# Antibody substitutions against ribosomal protein bL21

The target is large ribosomal subunit protein bL21 from Planctomycetota.

Target sequence: MYAIIVDGGRQYKVEPGMELDVDFREIAEGESLTFEKVLAVSGDSGMTLGSPTVSGASVTASVLGTIQDKKIYIQKFRRRKNSKRRTGHRQSHTRVKIEKIAGV

Starting Fv, numbered sequentially along each chain: VH: QITLKESGPTLVKPTQTLTLTCTFSGFSLADDPGLDSWIRQPPGKALEWLASILLPDVKGYNPSLKSRLTVTKDTSKNQVVLTMTNMDPVDTATYYCARRTYDSEYYWGQGTLVTVSS VL: DIQMTQSPSSLSTSVGDRVTITCRASQDIRSELAWYQQKPGKAPKLLIYDASTLQSGVASRFSGSGSGTDFTFTISSLQPEDVATYFCQQTFLGPLTFGQGTKLEIK

Structure prediction before any mutation:
């Protein structure tokens, strides 16, 4: 059984027990998170394809923590002898464990 | 600006296989999630949904036509393709491709008339 | 399959008049209903989705209401450019099905 979800403009194929890194949000470890934008669900009785979403479907997950990605440095060169300036850009993600696919 | 254009034959003989291509412009299929559909309209009649595709392996078909239909999505070519086997004169219709996004944006192609006749 | 019954099949009225078109689903589709405008030789244009939400760029004289099985589409003040055929579509469950259409004309 799996579902196709959208979160933060990204599409994910998910199944129960799977770990997934999604866009950062302030939710504590152990708390529950629900993805309500479900585009498709595949189960034992076949495929349910949304129009564009599957009405009433959701995916629940538990928060495992915050994951910090690599730093991306943006280097700017000012005209002539002015300072070289680096701006650090850090991307954070929320790691979740997919618990169940509901509403189908 | 996003556009969809249907292409393929306009005249098909009975029993032949129809292949229609929907070509997307103004964005990349690889980068944008969306549901792409084929819908037809016989002259003077209601619209009829044929098939929809979200991912190459995530698709659905009109149950009454399922044995005759195949839909594919090729993101490298920015195309969605419909194949319909064993064409019959009753399949004469204007065929549209359409796209819906999860943000409820809707796009339709201009349609292509396919006539099935000896 | 979910049958969509649309009425009336045709309607002739005057510029400035209020136009009402109804659509009934054969089963509960919640609010998963769209309304389209189609002019001869053109693709359908989406006006309303989720029963009552106006598509971006669509004139405010168009509106929709209803839930469950009974739905209404309204043009508050008919304009000359509104001459078209109008369709409902349920978006709740495949196969996605359409109403037969309402042909709107001006007297």
């Amino acid at each position: 059984m799996y579902a196709i979800i959208v979160d933060g403009g990204r599409q994910y194929k998910v199944e129960p027990g799977m770990e997934l890194d999604v866009d950062f949000r302030e939710i504590a470890e152990g708390e529950s998170l629900t993805f309500e934008k479900v585009l498709a669900v595949s189960g034992d009785s076949g495929m349910t394809l949304g129009s564009p979403t599957v009405s009433g479907a959701s995916v629940t997950a538990s928060v495992l923590g915050t994951i910090q990605d690599k730093k991306i440095y943006i280097q700017k060169f000012r005209r002539r002898k002015n300072s070289k300036r680096r701006t650090g850009h850090r991307q954070s993600h929320t790691r979740v464990k997919i618990e169940k696919i509901a509403g189908v | 600006q996003i556009t969809l254009k249907e292409s393929g034959p306009t005249l098909v003989k009975p029993t032949q296989t129809l292949t229609l291509t929907c070509t997307f412009s103004g964005f990349s299929l690889a980068d944008d999630p969306g549901l792409d559909s084929w819908i037809r309209q016989p002259p003077g009649k209601a619209l009829e949904w044929l098939a929809s595709i979200l991912l190459p392996d995530v698709k659905g078909y009109n149950p009454s036509l399922k044995s005759r239909l195949t839909v594919t999505k090729d993101t490298s070519k920015n195309q969605v393709v419909l194949t319909m086997t064993n064409m019959d004169p009753v399949d004469t219709a204007t065929y549209y491709c359409a796209r819906r996004t999860y943000d409820s944006e809707y796009y339709w192609g201009q349609g292509t008339l396919v006539t099935v006749s000896s | 399959d979910i049958q969509m019954t649309q009425s009336p099949s045709s309607l002739s009225t005057s510029v400035g008049d209020r136009v009402t078109i109804t659509c009934r689903a054969s089963q509960d589709i919640r609010s998963e209903l769209a309304w389209y405008q189609q002019k001869p030789g053109k693709a359908p244009k989406l006006l309303i989705y989720d029963a009552s939400t106006l598509q971006s760029g669509v004139a405010s004289r168009f509106s929709g209401s209803g839930s469950g099985t009974d739905f209404t589409f309204t043009i508050s003040s008919l304009q000359p450019e509104d001459v078209a055929t109008y369709f409902c579509q349920q978006t709740f469950l495949g196969p996605l099905t359409f109403g037969q259409g309402t042909k709107l004309e001006i007297k």

All structures and binding effects here are computed predictions, not laboratory measurements.

## Design 1: heavy P56F and Y102I, light S31N and T91G

With these substitutions, predicted affinity increases over the starting Fv, and this design becomes the template for further changes. Heavy P56 in CDR-H2 has no lasting contact, whereas phenylalanine lies against target I4, Q11, Y12 and K13. Heavy 102 in CDR-H3 trades target V6 for P52, while heavy P33 picks up V6 and heavy L35 reaches S51 and P52.

The light substitutions add no contacts of their own, and light R30 loses its hydrogen bond to target S55. Covering strand surface with an aromatic ring plausibly helps, but no substitution is tested alone.

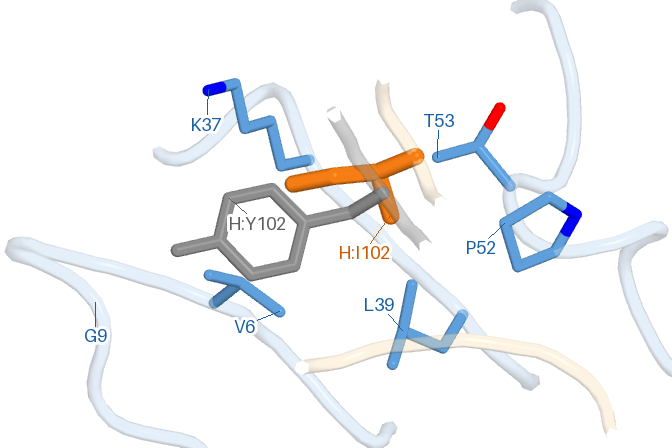
Heavy Y102I near target V6, K37, L39, P52 and T53, with the old side chain gray, the new one orange and target residues blue. In every panel, a dashed line is a polar contact in that particular model; some don't hold up in repeat predictions, and the text doesn't count them.

## Design 2: heavy A30N and L35H, light E32T and L93T

This combination is expected to be a weaker binder than the template. Histidine at heavy 35 in CDR-H1 hydrogen-bonds to the backbone of target G50 and P52, but gives up leucine's contact with S51. Light E32T removes a hydrogen bond to target S55, and light R30 loses its hold there too. Heavy 30 and light 93 remain peripheral. The new bonds may not repay the cost of burying a polar ring and loosening the S55 contacts.

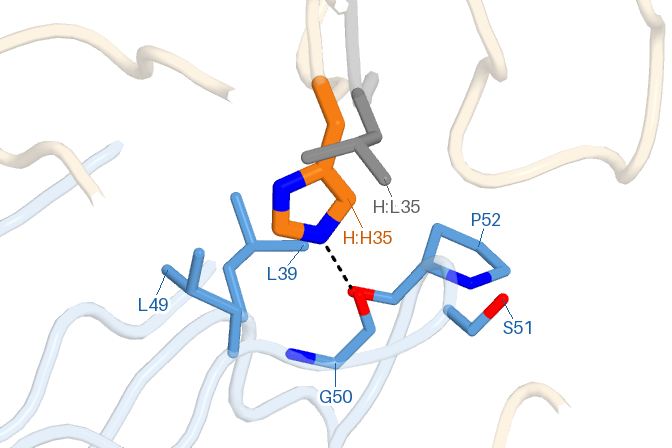
Heavy L35H beside target L39, L49, G50, S51 and P52.

## Design 3: heavy L35F, light L93I

Predicted affinity decreases sharply with this pair. In the template, heavy L35 sits against target L49, S51 and P52, while light L93 in CDR-L3 only grazes the surface. The variant cannot be placed reliably, so crowding by the larger ring is only a guess.

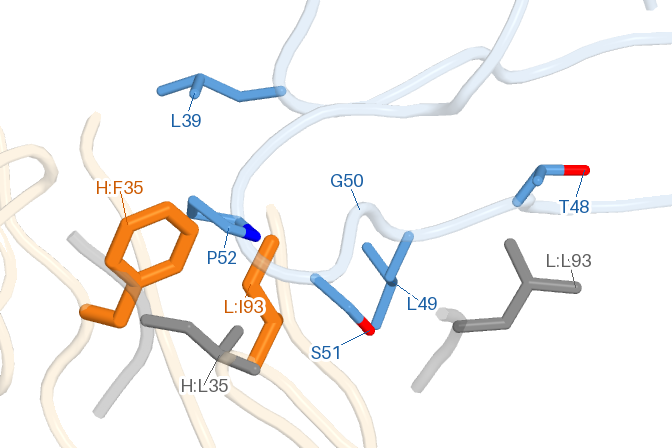
Heavy L35F and light L93I with target L39 and T48 through P52.

## Design 4: heavy G34W, S52Y and V58G, light G94F

The result is expected to be a much weaker binder, and no dependable complex emerges. Heavy V58G deletes the side chain covering target I4 and M47. The other substitutions put aromatics in place of small residues close to the target, including light G94, whose backbone hydrogen-bonds to that of target L49. Both lost packing and added bulk could contribute.

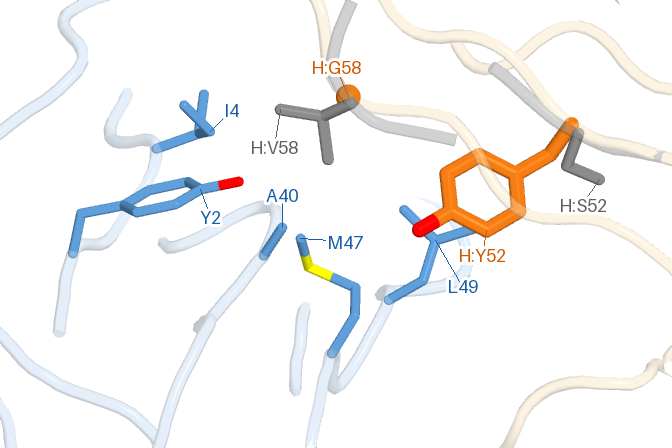
Heavy V58G and S52Y laid onto the template's pose, near target Y2, I4, A40, M47 and L49.

## Design 5: heavy L54I, light G91K

These two leave predicted affinity essentially unchanged, so the template stays. Isoleucine at heavy 54 keeps leucine's contacts with target L39 and L49 and adds I4. Lysine at light 91 rests against target S51, which glycine only brushes. The hydrophobic patch seems to accept either isomer, and extra contacts bring no evident benefit.

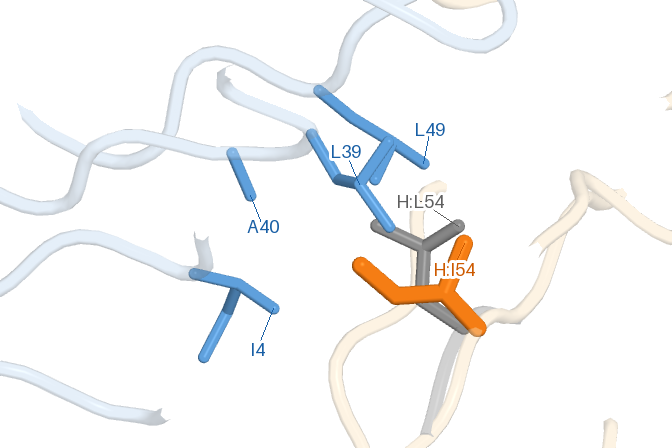
Heavy L54I among target I4, L39, A40 and L49.

## Design 6: heavy L55P and T101D

This pair is expected to give a stronger binder, which becomes the new template. Proline at heavy 55 keeps the contact with target Q11 and adds L39, while neighboring heavy L54 gains P52. Heavy L35 stops packing against target L49, as does heavy R100 against S51.

Heavy 101 only skims target P52 before and after. Proline may hold CDR-H2 in a useful shape, though an indirect contribution from the aspartate cannot be excluded.

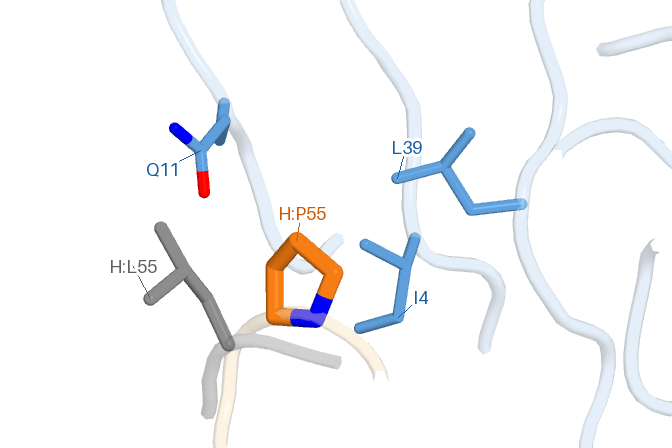
Heavy L55P with target I4, Q11 and L39.

## Design 7: heavy D31T and R100V, light F92Y and P95Q

Here predicted affinity decreases. Valine at heavy 100 still touches target P52 but cannot replace arginine's hydrogen bond to the S51 backbone. Light 92 lets go of target S55, and light 95 loses a marginal contact with L49. New backbone hydrogen bonds, from heavy T31 to target Q11 and light G91 to target S51, apparently do not compensate.

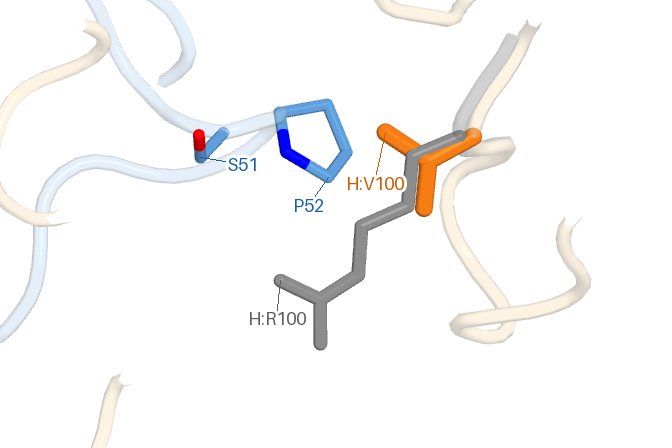
Heavy R100V beside target S51 and P52.

## Design 8: heavy P33W, L54A and D101I, light G91T

Together these bring a large decrease in predicted affinity. The template has heavy P33 against target V6 and Q11, and heavy L54 against L49 and P52, while the other two positions make only glancing contact. Tryptophan may overfill one site and alanine underfill the other, but there is no trustworthy bound model to confirm it.

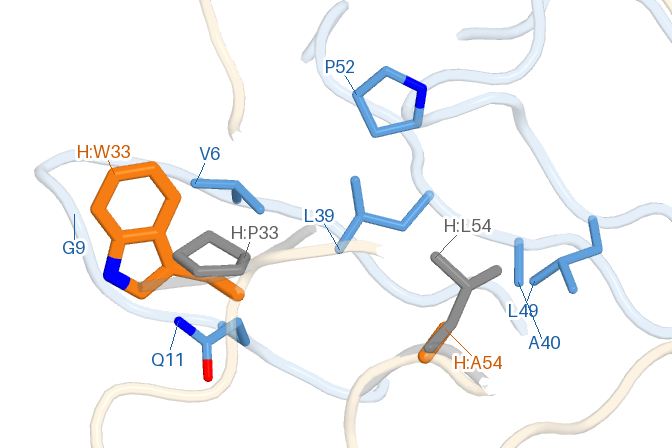
Heavy P33W and L54A with target V6, Q11, L39, L49 and P52.

## Design 9: heavy R100L, light G94L

A far weaker binder is expected from this pair. Heavy 100 loses its hydrogen bond to target S51. Light G94 pairs backbone to backbone with target L49 and G50, whereas leucine bonds to M47 instead and packs against M47 and L49. The antibody shifts, and heavy L35 and L54 both leave target P52. Glycine probably permits a close approach that a side chain obstructs.

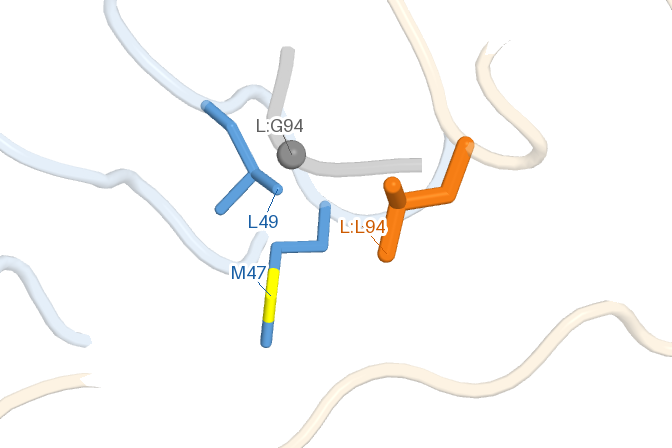
Light G94L near target M47 and L49, with the old binder laid onto the new pose.

## Design 10: heavy F56L, light R30F, F92W and G94I

Predicted affinity decreases steeply, and the binding geometry becomes uncertain. The substitutions remove the ring covering target I4 and Q11 through K13, alter two partners of target S55, and put a branched side chain at the backbone-pairing light 94. Any of these could be responsible.

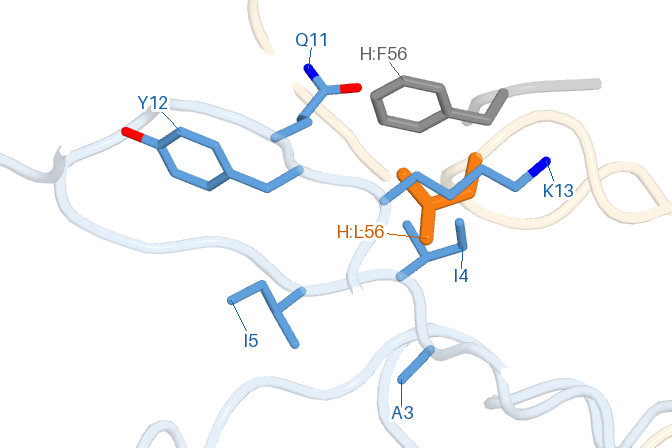
Heavy F56L laid onto the template's pose, near target I4, Q11, Y12 and K13.

## Design 11: heavy D31Y and F56Y

This design is expected to bind about as well as the template and is not carried forward. Tyrosine at heavy 56 keeps phenylalanine's contacts and adds a hydrogen bond to the target Q11 backbone. Heavy 31 swaps a faint contact with target Q11 for one with G9. Either ring seems suitable at heavy 56, with the new bond perhaps just offsetting the hydroxyl's lost hydration.

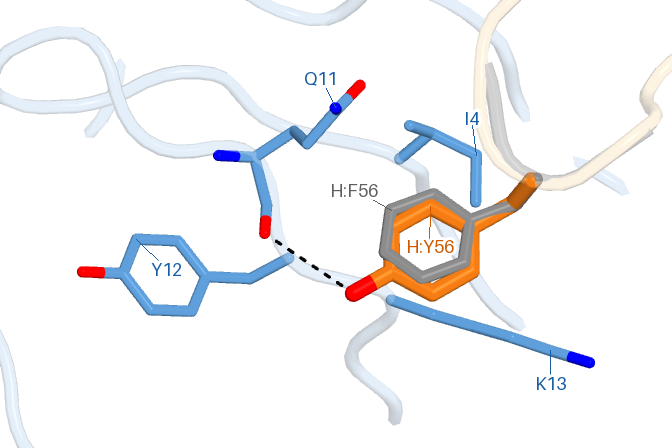
Heavy F56Y against target I4, Q11, Y12 and K13.

## Design 12: heavy P55L and R100V, light N31S and Q55K

With this set, predicted affinity decreases greatly. Restoring leucine at heavy 55 loses target L39, heavy L54 leaves P52, and heavy V100 again lacks the bond to S51. Neither light position engages the target before or after, so the heavy substitutions are the likelier cause.

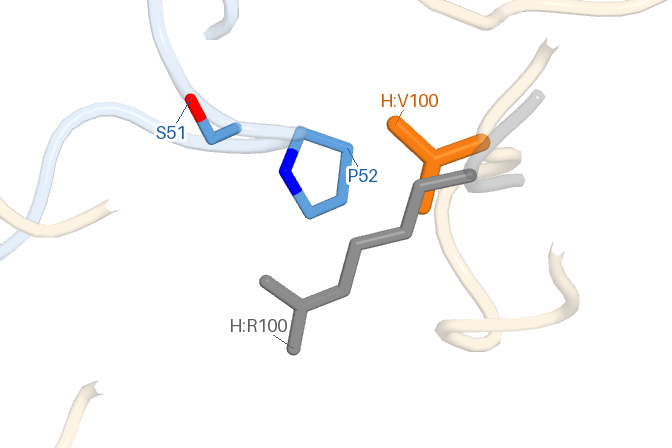
Heavy R100V with target S51 and P52.

## Design 13: heavy L35I and F56M, light E32D and F92L

These substitutions are expected to make a much weaker binder. Although they look conservative, each alters a contact: heavy 35 with target S51 and P52, heavy 56 with the strand surface, and both light positions with S55. Small mismatches may add up, but without a credible complex the cause stays open.

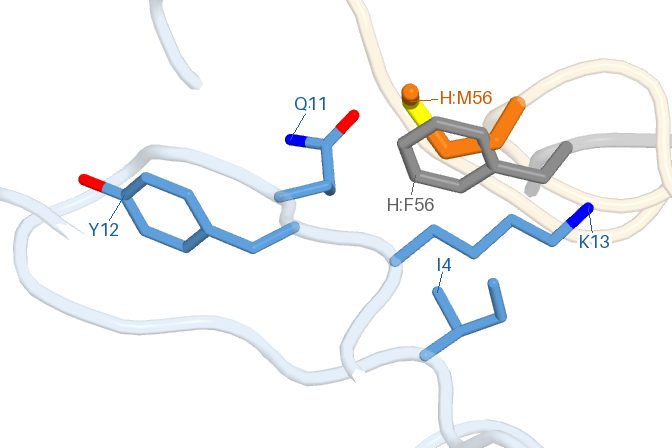
Heavy F56M near target I4, Q11, Y12 and K13.

## Design 14: heavy I102E, light L93Q

The pair produces a steep decrease in predicted affinity. Both original residues touch the target only lightly, and the variant has no reliable placement, so contacts explain little. Heavy 102 lies near target L39 and P52, and light 93 near L49 and V54, where polar side chains may be costly to shield from water.

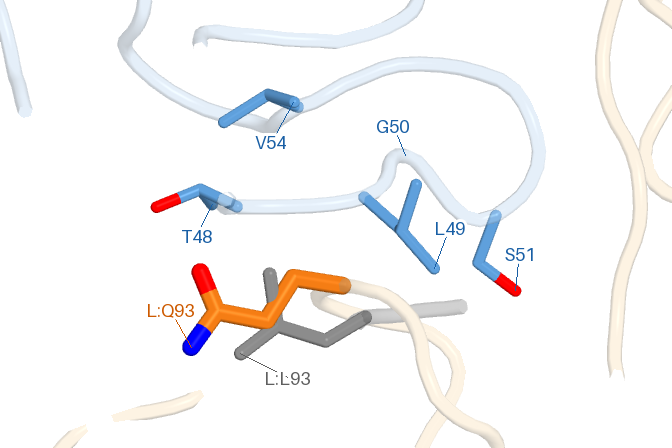
Light L93Q beside target T48, L49, G50, S51 and V54.

## Design 15: heavy L35S and R100K

This variant is expected to be a far weaker binder. Lysine at heavy 100 keeps the hydrogen bond to the target S51 backbone. Serine at heavy 35 retains target P52 but loses S51, and heavy L54 loses P52. Thinner packing around this loop may be the problem, although lysine could also be an imperfect substitute for arginine.

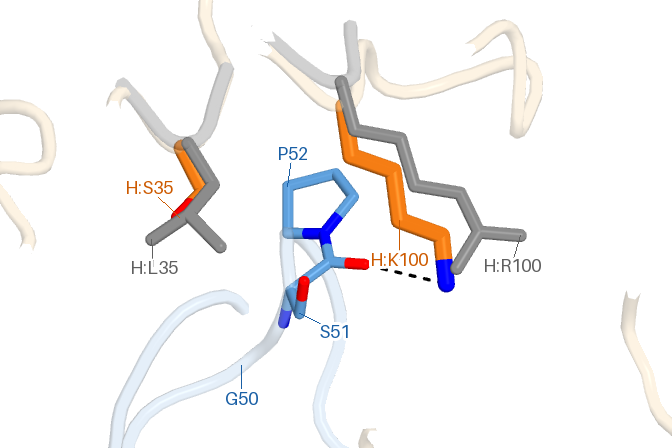
Heavy R100K and L35S with target G50, S51 and P52.

## What the target wants

Design 6 is the best overall, carrying heavy L55P, P56F, T101D and Y102I with light S31N and T91G. It is expected to be a much stronger binder than the starting Fv, with moderate confidence in its modelled interface.

Its sequence: VH: QITLKESGPTLVKPTQTLTLTCTFSGFSLADDPGLDSWIRQPPGKALEWLASILPFDVKGYNPSLKSRLTVTKDTSKNQVVLTMTNMDPVDTATYYCARRDIDSEYYWGQGTLVTVSS VL: DIQMTQSPSSLSTSVGDRVTITCRASQDIRNELAWYQQKPGKAPKLLIYDASTLQSGVASRFSGSGSGTDFTFTISSLQPEDVATYFCQQGFLGPLTFGQGTKLEIK

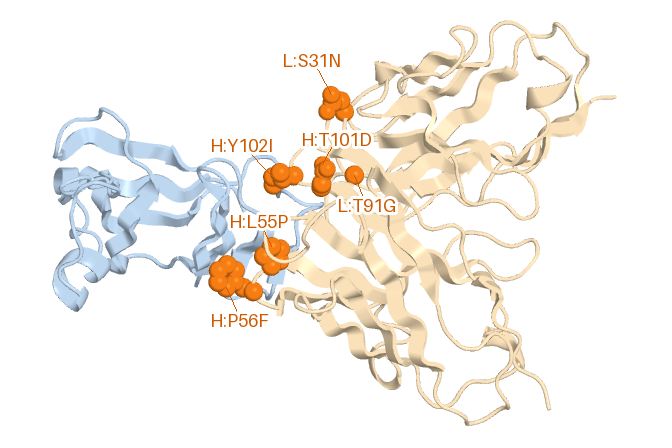
The whole final complex, with the target pale blue, the binder pale orange and side chains that differ from the start as orange spheres.

On the target's strands, the predictions favor hydrophobic cover: phenylalanine or tyrosine at heavy 56 over I4 and Q11 through K13, prolines at heavy 33 and 55 beside Q11, leucine or isoleucine at heavy 54 against L49, and valine at heavy 58 against I4 and M47.

Along target L49 through S55, they favor close fit and hydrogen bonds: glycine at light 94 for backbone pairing, leucine at heavy 35 and arginine at heavy 100 around S51 and P52, and light R30, E32 and F92 around S55.

Because the substitutions come in groups, these preferences are inferences. With that caveat, the predictions argue against adding bulk at light 94, replacing heavy L35 or R100, trimming the hydrophobic side chains of CDR-H2, or making heavy 102 and light 93 polar together.